The target is a transcriptional regulator of the HxlR family from Halobacteria, possibly a single domain of it.

Target sequence: MSSTESRLTHGWNGTVAHPQASLISMTDLFGRKWCPVVLYRVLRDGPMGFSELKRDIDGISGKMLTESLDTLETGYGLVERSVVSDRPFRVTYEPTERGESLDPLLGEMLDWATEHMDPEVA

The binder is a 91-residue minibinder, and its starting sequence is the first running best: PSIAERLRALAQYVRANAGENDDFHYLYYLVDGLARYREEKGTLPPEFVEQVIAYTREVIERMKALGDERRTRVAQEVLAGLQEVLAELRS

Computed backbone of the complex, before any changes:
């Protein structure tokens, strides 16, 4: 039997072992309408409270914000909830270290979208 | 049950009834925040509970104004639970 090296190793030809699986995993996060938007606001303007996020993200409902924050915090560990003990009592979100690591990717996505995509009105 | 466990149960009760109601989602985060503070610090300043009680009263009035009898009742029960916690913190 030939002992040639696997073409699968040569065929993917990059630094990513499983590009399809990796891309599918990313779409679980970025395919959710509000999660990237909420993450962007927390990265850019955090620490932010629920009311601030709800006010500043146009069109988001309280339900969608709650679900997005759960996904980001519990699902992916990208944000964390903190209780601020100044006046008044507040609950805020700020990025985790893992969440901060996505900032350059979001920036590149926004640059690309600005250059190549037309916003559509629903 | 501990104060933190009781607060967490109240927060989950709010969330279970939140649906599309923005006030209930915000109330959830406030009550859950009290539970987290208690768990992490081992104490809970009564004035934090008082602030959440004040918001809960506003929610009750808004639910009454909407004719939302179910959410009015839920918020009244949450208010009572928060008042019990406050009294215990001050005893």
């Amino acid at each position: 039997m030939s002992s040639t090296e696997s073409r699968l190793t040569h065929g993917w030809n990059g630094t990513v072992a499983h590009p399809q699986a990796s891309l599918i995993s990313m779409t679980d996060l970025f395919g959710r309408k509000w999660c990237p938007v909420v993450l962007y606001r927390v990265l850019r303007d955090g620490p932010m409270g629920f009311s601030e996020l709800k006010r500043d993200i146009d069109g988001i409902s309280g339900k969608m914000l709650t679900e997005s924050l759960d996904t980001l915090e519990t699902g992916y560990g990208l944000v964390e909830r903190s209780v601020v003990s100044d006046r008044p009592f507040r609950v805020t979100y700020e990025p985790t270290e893992r969440g901060e690591s996505l900032d350059p990717l979001l920036g590149e996505m926004l640059d690309w979208a600005t250059e190549h995509m037309d916003p559509e009105v629903a | 049950p501990s104060i933190a466990e009781r607060l967490r149960a109240l927060a989950q009760y709010v969330r279970a009834n939140a649906g599309e109601n923005d006030d209930f989602h915000y109330l959830y985060y406030l009550v859950d925040g009290l539970a987290r503070y208690r768990e992490e610090k081992g104490t809970l300043p009564p004035e934090f509970v008082e602030q959440v009680i004040a918001y809960t009263r506003e929610v009750i009035e808004r639910m009454k104004a909407l004719g939302d009898e179910r959410r009015t009742r839920v918020a009244q029960e949450v208010l009572a639970g928060l008042q019990e916690v406050l009294a215990e913190l001050r005893s």

The structures and the effects on binding described here are all computed by a prediction model, not measured, and real binding may differ.

The first variant carries D32R + F48L. With both mutations, the binder appears to bind the target far less tightly, by prediction, so the starting design remains the running best. D32, on the binder's helix 2, forms a salt bridge with the target's R81, and F48, on helix 3, packs against S85 and F89. The model finds no placement of this variant it trusts, so the new contacts can't be read. A likely factor is that arginine at 32 would set positive charge against R81.

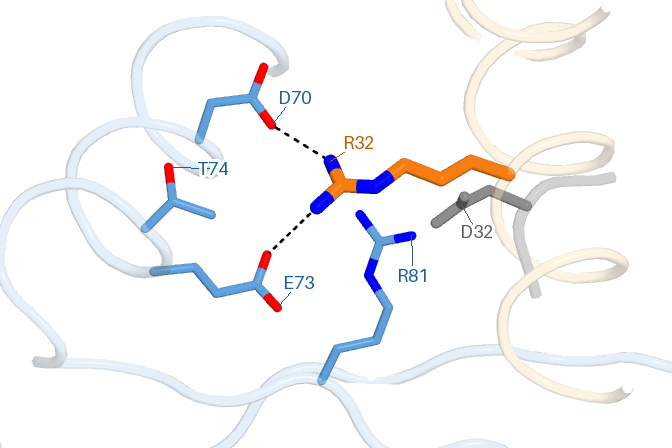
Close-up of D32R, old side chain gray, new one orange, and target residues D70, E73, T74 and R81 blue. Throughout, dashed lines are the polar contacts of just the one model drawn; the text counts only contacts that most of the models share.

Next comes E20A + Q51V. There is reason to expect that this pair makes binding to the target weaker, and it is not kept. E20, in the loop before helix 2, has a salt bridge with the target's K63, and alanine has no charge to replace it. Q51, on helix 3, packs on P88, and its side chain hydrogen bonds to the backbone of F89. Valine can't make that bond and holds no lasting contact. Both losses probably count, but their shares can't be separated.

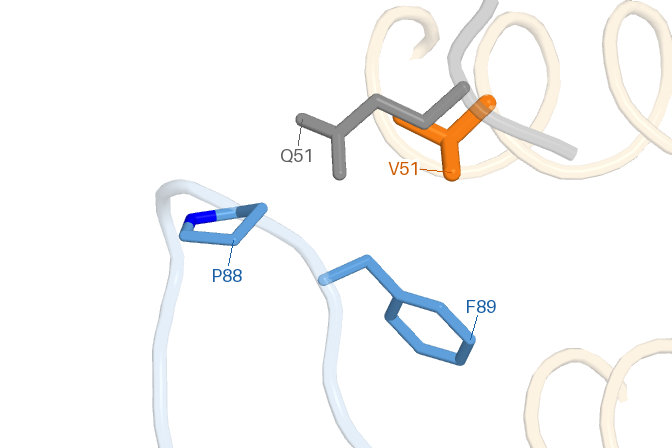
Close-up of Q51V with target residues P88 and F89.

The next variant is R15Y + L30F. The R15Y + L30F mutant should bind the target far less avidly than the running best, which therefore stands. R15, on helix 1, pairs with the target's D70 in a salt bridge; tyrosine gives that up and rests on T66 instead. L30, on helix 2, packs on F89, and phenylalanine does the same. The lost charge pair is the clearer suspect, though the larger ring at 30 isn't excluded.

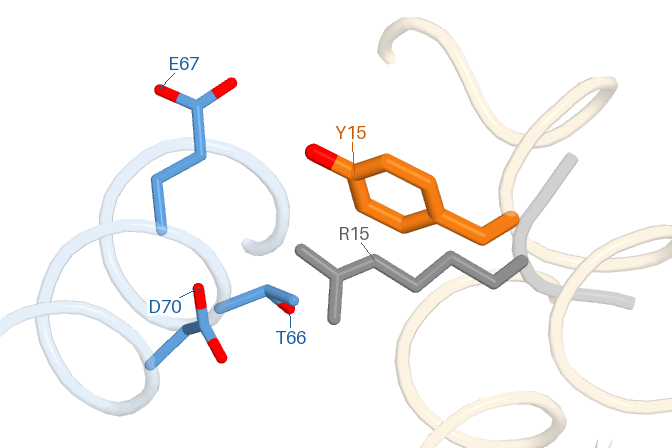
Close-up of R15Y with target residues T66, E67 and D70.

R15T + L30F keeps the second mutation and changes the first. Within the binder, this double change is predicted to decrease affinity for the target, plainly though not drastically, and the running best is unchanged. T15 makes no stable contact, so the salt bridge with D70 is again gone, while F30 now only grazes F89. Threonine is short and uncharged, which probably leaves D70 without a partner.

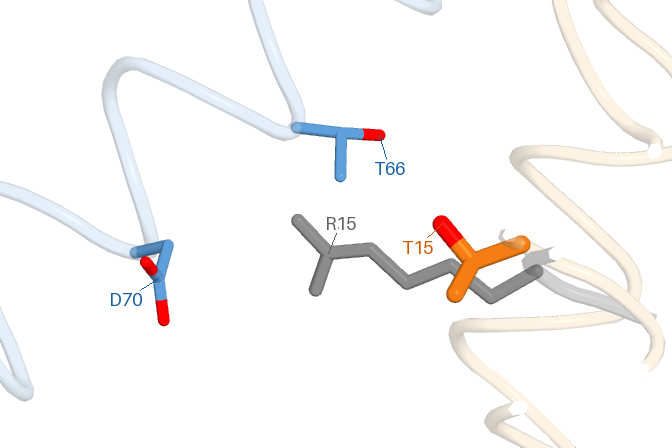
Close-up of R15T with target residues T66 and D70.

L34A + F48L trims two hydrophobic side chains that meet the same target residue. It seems that this variant binds the target about as strongly as the running best, on the model's estimate, and it is not carried forward. L34, on helix 2, packs on F89, and A34 hardly reaches it. L48 still packs on F89 but loses S85. The remaining hydrophobic contact with F89 may be enough to make up for the trimming.

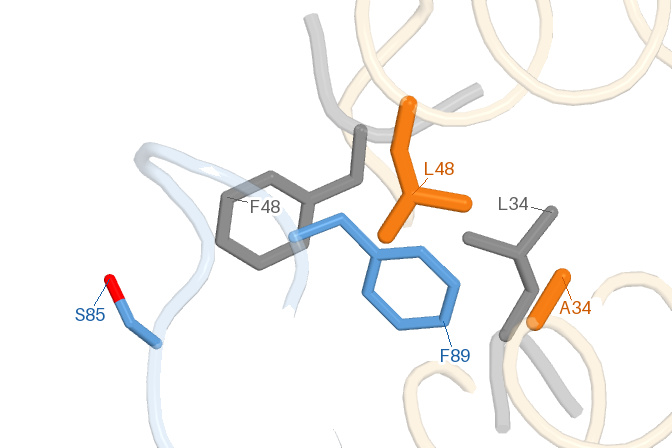
Close-up of F48L and L34A with target residues S85 and F89.

Now D32N + R36H, both on helix 2. Note re D32N + R36H: it is predicted to leave affinity for the target about as is, and the running best stays. N32 loses the salt bridge and makes only slight contact with R81. R36 has mixed surroundings: a salt bridge with the target's E73, but also R81's like charge close by. H36 drops the salt bridge and still packs on R81. Easing that repulsion may offset the lost charge pairs.

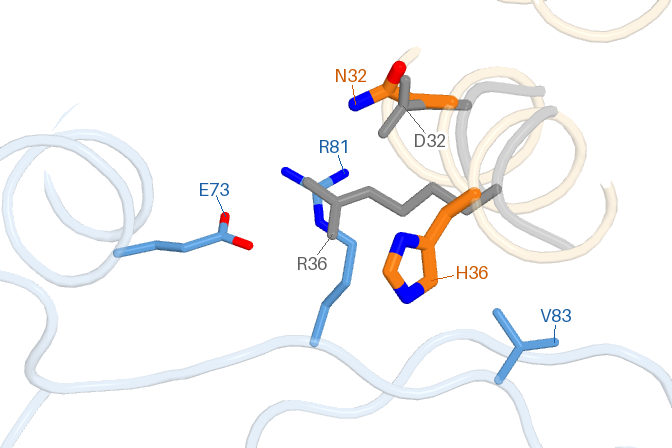
Close-up of R36H and D32N with target residues E73, R81 and V83.

The next variant is G19E + D22H. With these mutations, the binder appears to bind the target less tightly, by prediction, and it is set aside. G19, in the loop, lies at the edge of K63, and E19 gains little there. D22, at the start of helix 2, forms a salt bridge with K54 and a side-chain hydrogen bond to the backbone of G62. H22 only packs on K54. Y29 picks up contact with G49, but that probably doesn't repay the loss of the acid at 22.

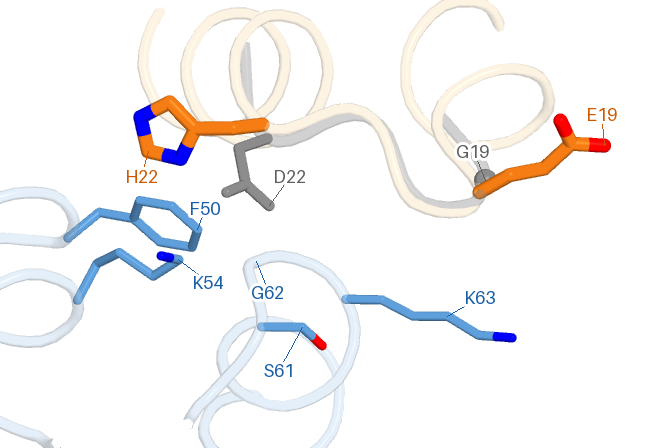
Close-up of D22H and G19E with target residues F50, K54, S61, G62 and K63.

E20D + F48K follows. There is reason to expect that it makes binding to the target much weaker, so the running best holds. D20 keeps the negative charge but is one carbon shorter, and it barely meets K63. K48 still lies against F89 but no longer touches S85. Putting a charged amine in place of an aromatic ring beside F89 is the likelier problem, though the pair was only tested together.

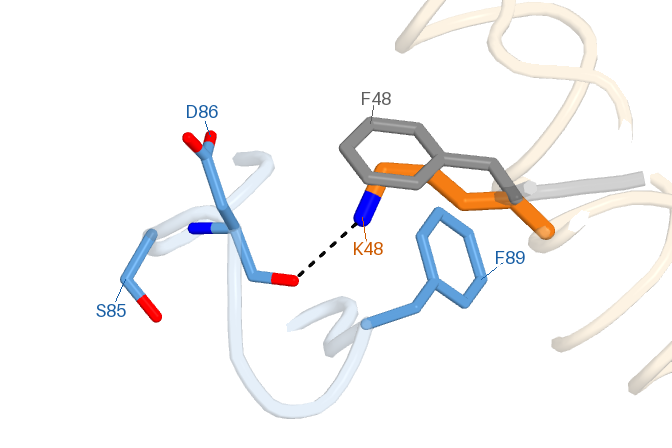
Close-up of F48K with target residues S85, D86 and F89.

The next variant is R15K + R36W. The R15K + R36W mutant should bind the target far less avidly than the running best, which is retained. The whole binder sits differently here. K15 has no lasting contact with D70 despite keeping its positive charge, and W36 packs on S51 rather than R81. The bulk of tryptophan may not fit the original arrangement, but with the placement changed, neither mutation can be blamed alone.

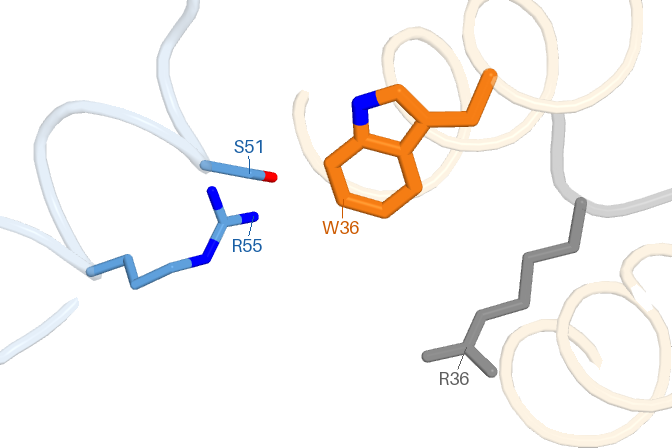
Close-up of R36W, with the old binder laid onto the new pose and target residues S51 and R55.

G19Y + D32Q returns to two earlier positions. Within the binder, this change is predicted to decrease affinity for the target, and it isn't adopted. Y19 gains nothing solid at K63. Q32 loses the salt bridge with R81 and makes only slight contact with it. The missing charge probably contributes, but D32N lost the same salt bridge without a clear penalty, so the contacts don't fully explain this result.

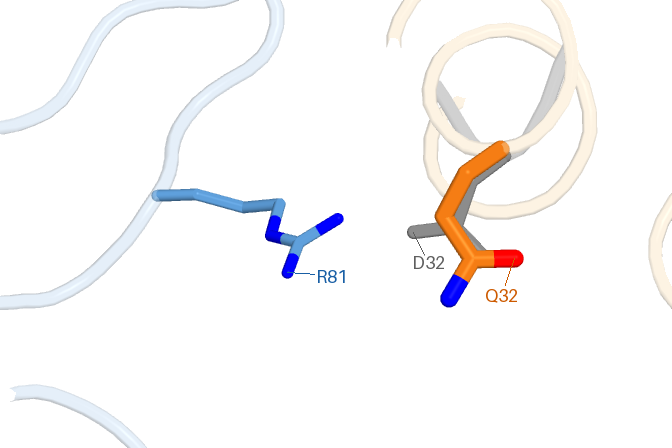
Close-up of D32Q with target residue R81.

Next is Y26F + Y29H, two aromatic positions on helix 2. It seems that this variant binds the target more strongly than the running best, on the model's estimate, and it becomes the new running best. F26 keeps its packing on F50 but loses S51. Y29 packs on F50, T66, R81 and Y93; H29 still packs on F50 and T66 and adds hydrogen bonds with T66, R81 and Y93. A smaller, polar ring plausibly suits these partly polar surroundings.

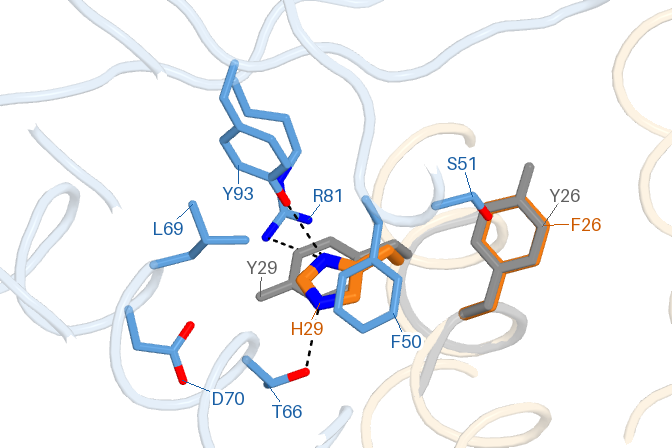
Close-up of Y29H and Y26F with target residues F50, S51, T66, L69, D70, R81 and Y93.

D22N + Q51V is built on that design. Note re D22N + Q51V: it is predicted to weaken affinity for the target greatly, and the running best stays. N22 keeps the hydrogen bond to the backbone of G62 and packs on K54, but has no charge for a salt bridge. V51 still packs on F89, without Q51's contact with P88 or its hydrogen bond to F89's backbone. The losses are polar at both positions, which may be why the drop is large.

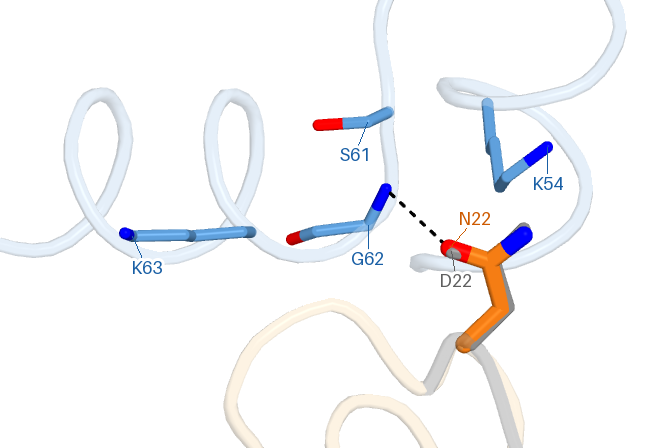
Close-up of D22N with target residues K54, S61, G62 and K63.

The next variant is E20D + R36F. With it, the binder appears to bind the target more tightly, by prediction, and it is the new running best. D20 gives up the salt bridge with K63. R36 loses its salt bridge with E73, and F36 packs across R81, S82 and V83, while Y37 also reaches F89. H29 loses its hydrogen bonds to R81 and Y93, and R8 now lies near R81's like charge. The broader nonpolar contact at 36, with one arginine fewer beside R81, probably outweighs these costs.

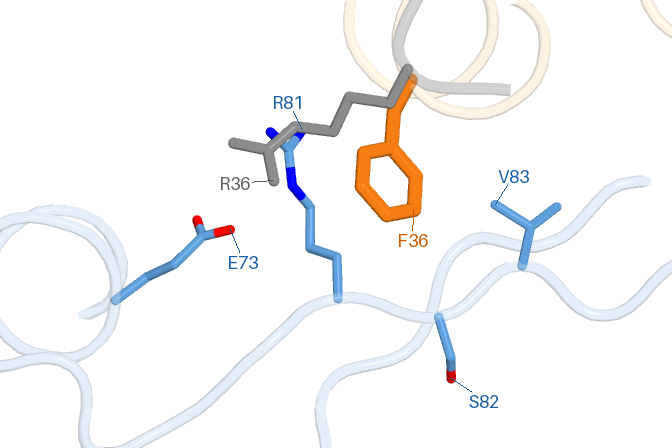
Close-up of R36F with target residues E73, R81, S82 and V83.

R8F + Q51V comes next. There is reason to expect that this pair makes binding to the target much weaker, and it is dropped. R8, on helix 1, has an unfavorable like charge near R81, while Q51 packs on P88 and F89. Removing the arginine might look helpful, but the model gives no reliable placement for the variant, so the contacts don't explain the result.

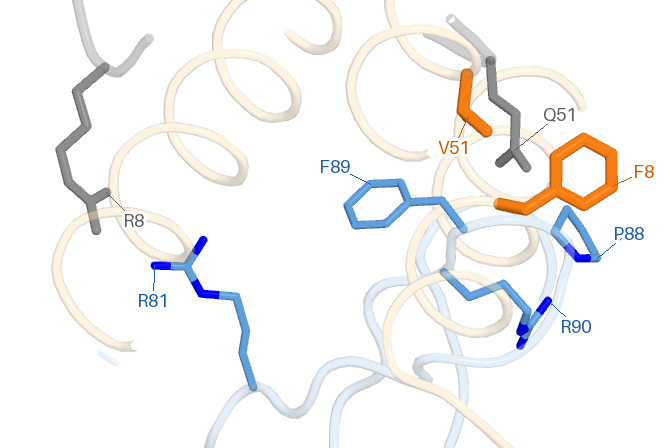
Close-up of Q51V and R8F, with the variant laid onto the earlier design's pose and target residues R81, P88, F89 and R90.

Next is H25Y + F48E. The H25Y + F48E mutant should bind the target more avidly than the running best, and it replaces it. Y25 still packs on G62, K63 and T66, without H25's contact with F50 or its hydrogen bond to T66. E48 stays against F89 and adds a side-chain hydrogen bond to that residue's backbone, though it loses S85. F36 now reaches V91, E40 and K41 pack on V83, and R8 is no longer close to R81. L30 loses F89, and H29 its packing on T66. The new polar bond at 48 is a plausible contributor.

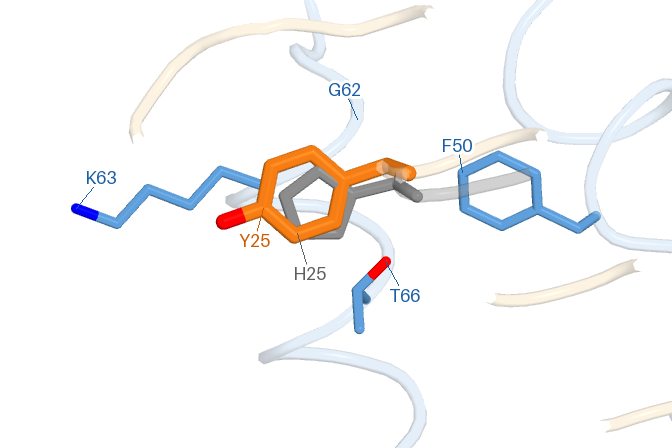
Close-up of H25Y with target residues F50, G62, K63 and T66.

F26I + Y28K changes two neighbors on helix 2. Within the binder, this change is predicted to decrease affinity for the target, so the running best remains. I26 keeps F50 and K54 but loses S51. Y28 packs on T66, and K28 has no lasting contact. Y25 gains F50 and D22 gains packing on K54 and S61, but R15's salt bridge with D70 disappears. Losing two aromatic rings probably costs more than those gains return.

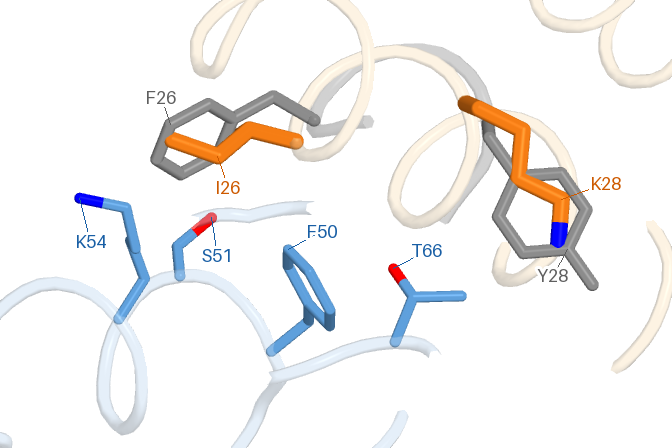
Close-up of F26I and Y28K with target residues F50, S51, K54 and T66.

Then comes E48F + Q51E, which restores the original residue at 48. It seems that this variant binds the target far less strongly than the running best, on the model's estimate, and it is rejected. The binder shifts on the target, F48 and E51 both lack stable contacts, and F26 loses S51. E48's hydrogen bond to the backbone of F89 goes too. Since the placement moves, the contacts don't show which mutation is responsible.

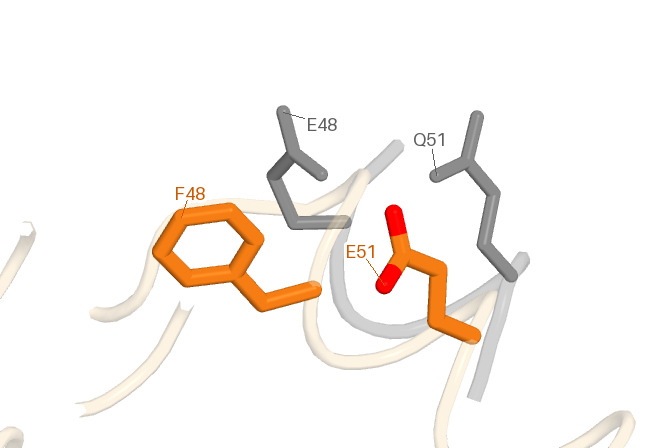
Close-up of E48F and Q51E, with the old binder laid onto the new pose and no target residue close enough to be drawn.

The overall best is therefore the H25Y + F48E variant, which also carries Y26F, Y29H, E20D and R36F. It is predicted to bind far more strongly than the starting design: PSIAERLRALAQYVRANAGDNDDFYFLYHLVDGLAFYREEKGTLPPEEVEQVIAYTREVIERMKALGDERRTRVAQEVLAGLQEVLAELRS

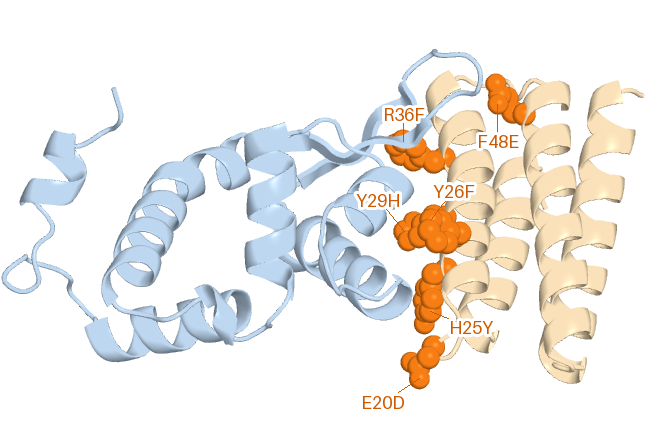
The whole final complex, target pale blue and binder pale orange, with the side chains that differ from the start as orange spheres.

What the predictions favor is a binder whose helix 2 carries most of the interface, with helices 1 and 3 supporting it. At its start, position 22 wants an acid for K54 and the backbone of G62; histidine and asparagine both come with losses. Position 15 favors arginine for D70, since tyrosine, threonine and lysine all fare worse, though always beside another mutation. Aromatic side chains suit 25, 26 and 28, near F50, K63 and T66, and histidine serves at 29.

Further along, position 36 favors phenylalanine over the R81 to V83 strand, whereas tryptophan comes with a changed placement. D32 faces R81, so a positive charge there is best avoided, but the value of its salt bridge is uncertain: asparagine costs little and glutamine comes with a loss. Around F89, position 48 seems to want a side chain that can both pack and hydrogen bond, as glutamate does, and not lysine. Q51 is best left alone, as every variant that changes it is predicted to be worse. At 20, aspartate is tolerated in the best design even though it gives up the salt bridge with K63. Because every variant joins two mutations, these remain leanings rather than isolated effects.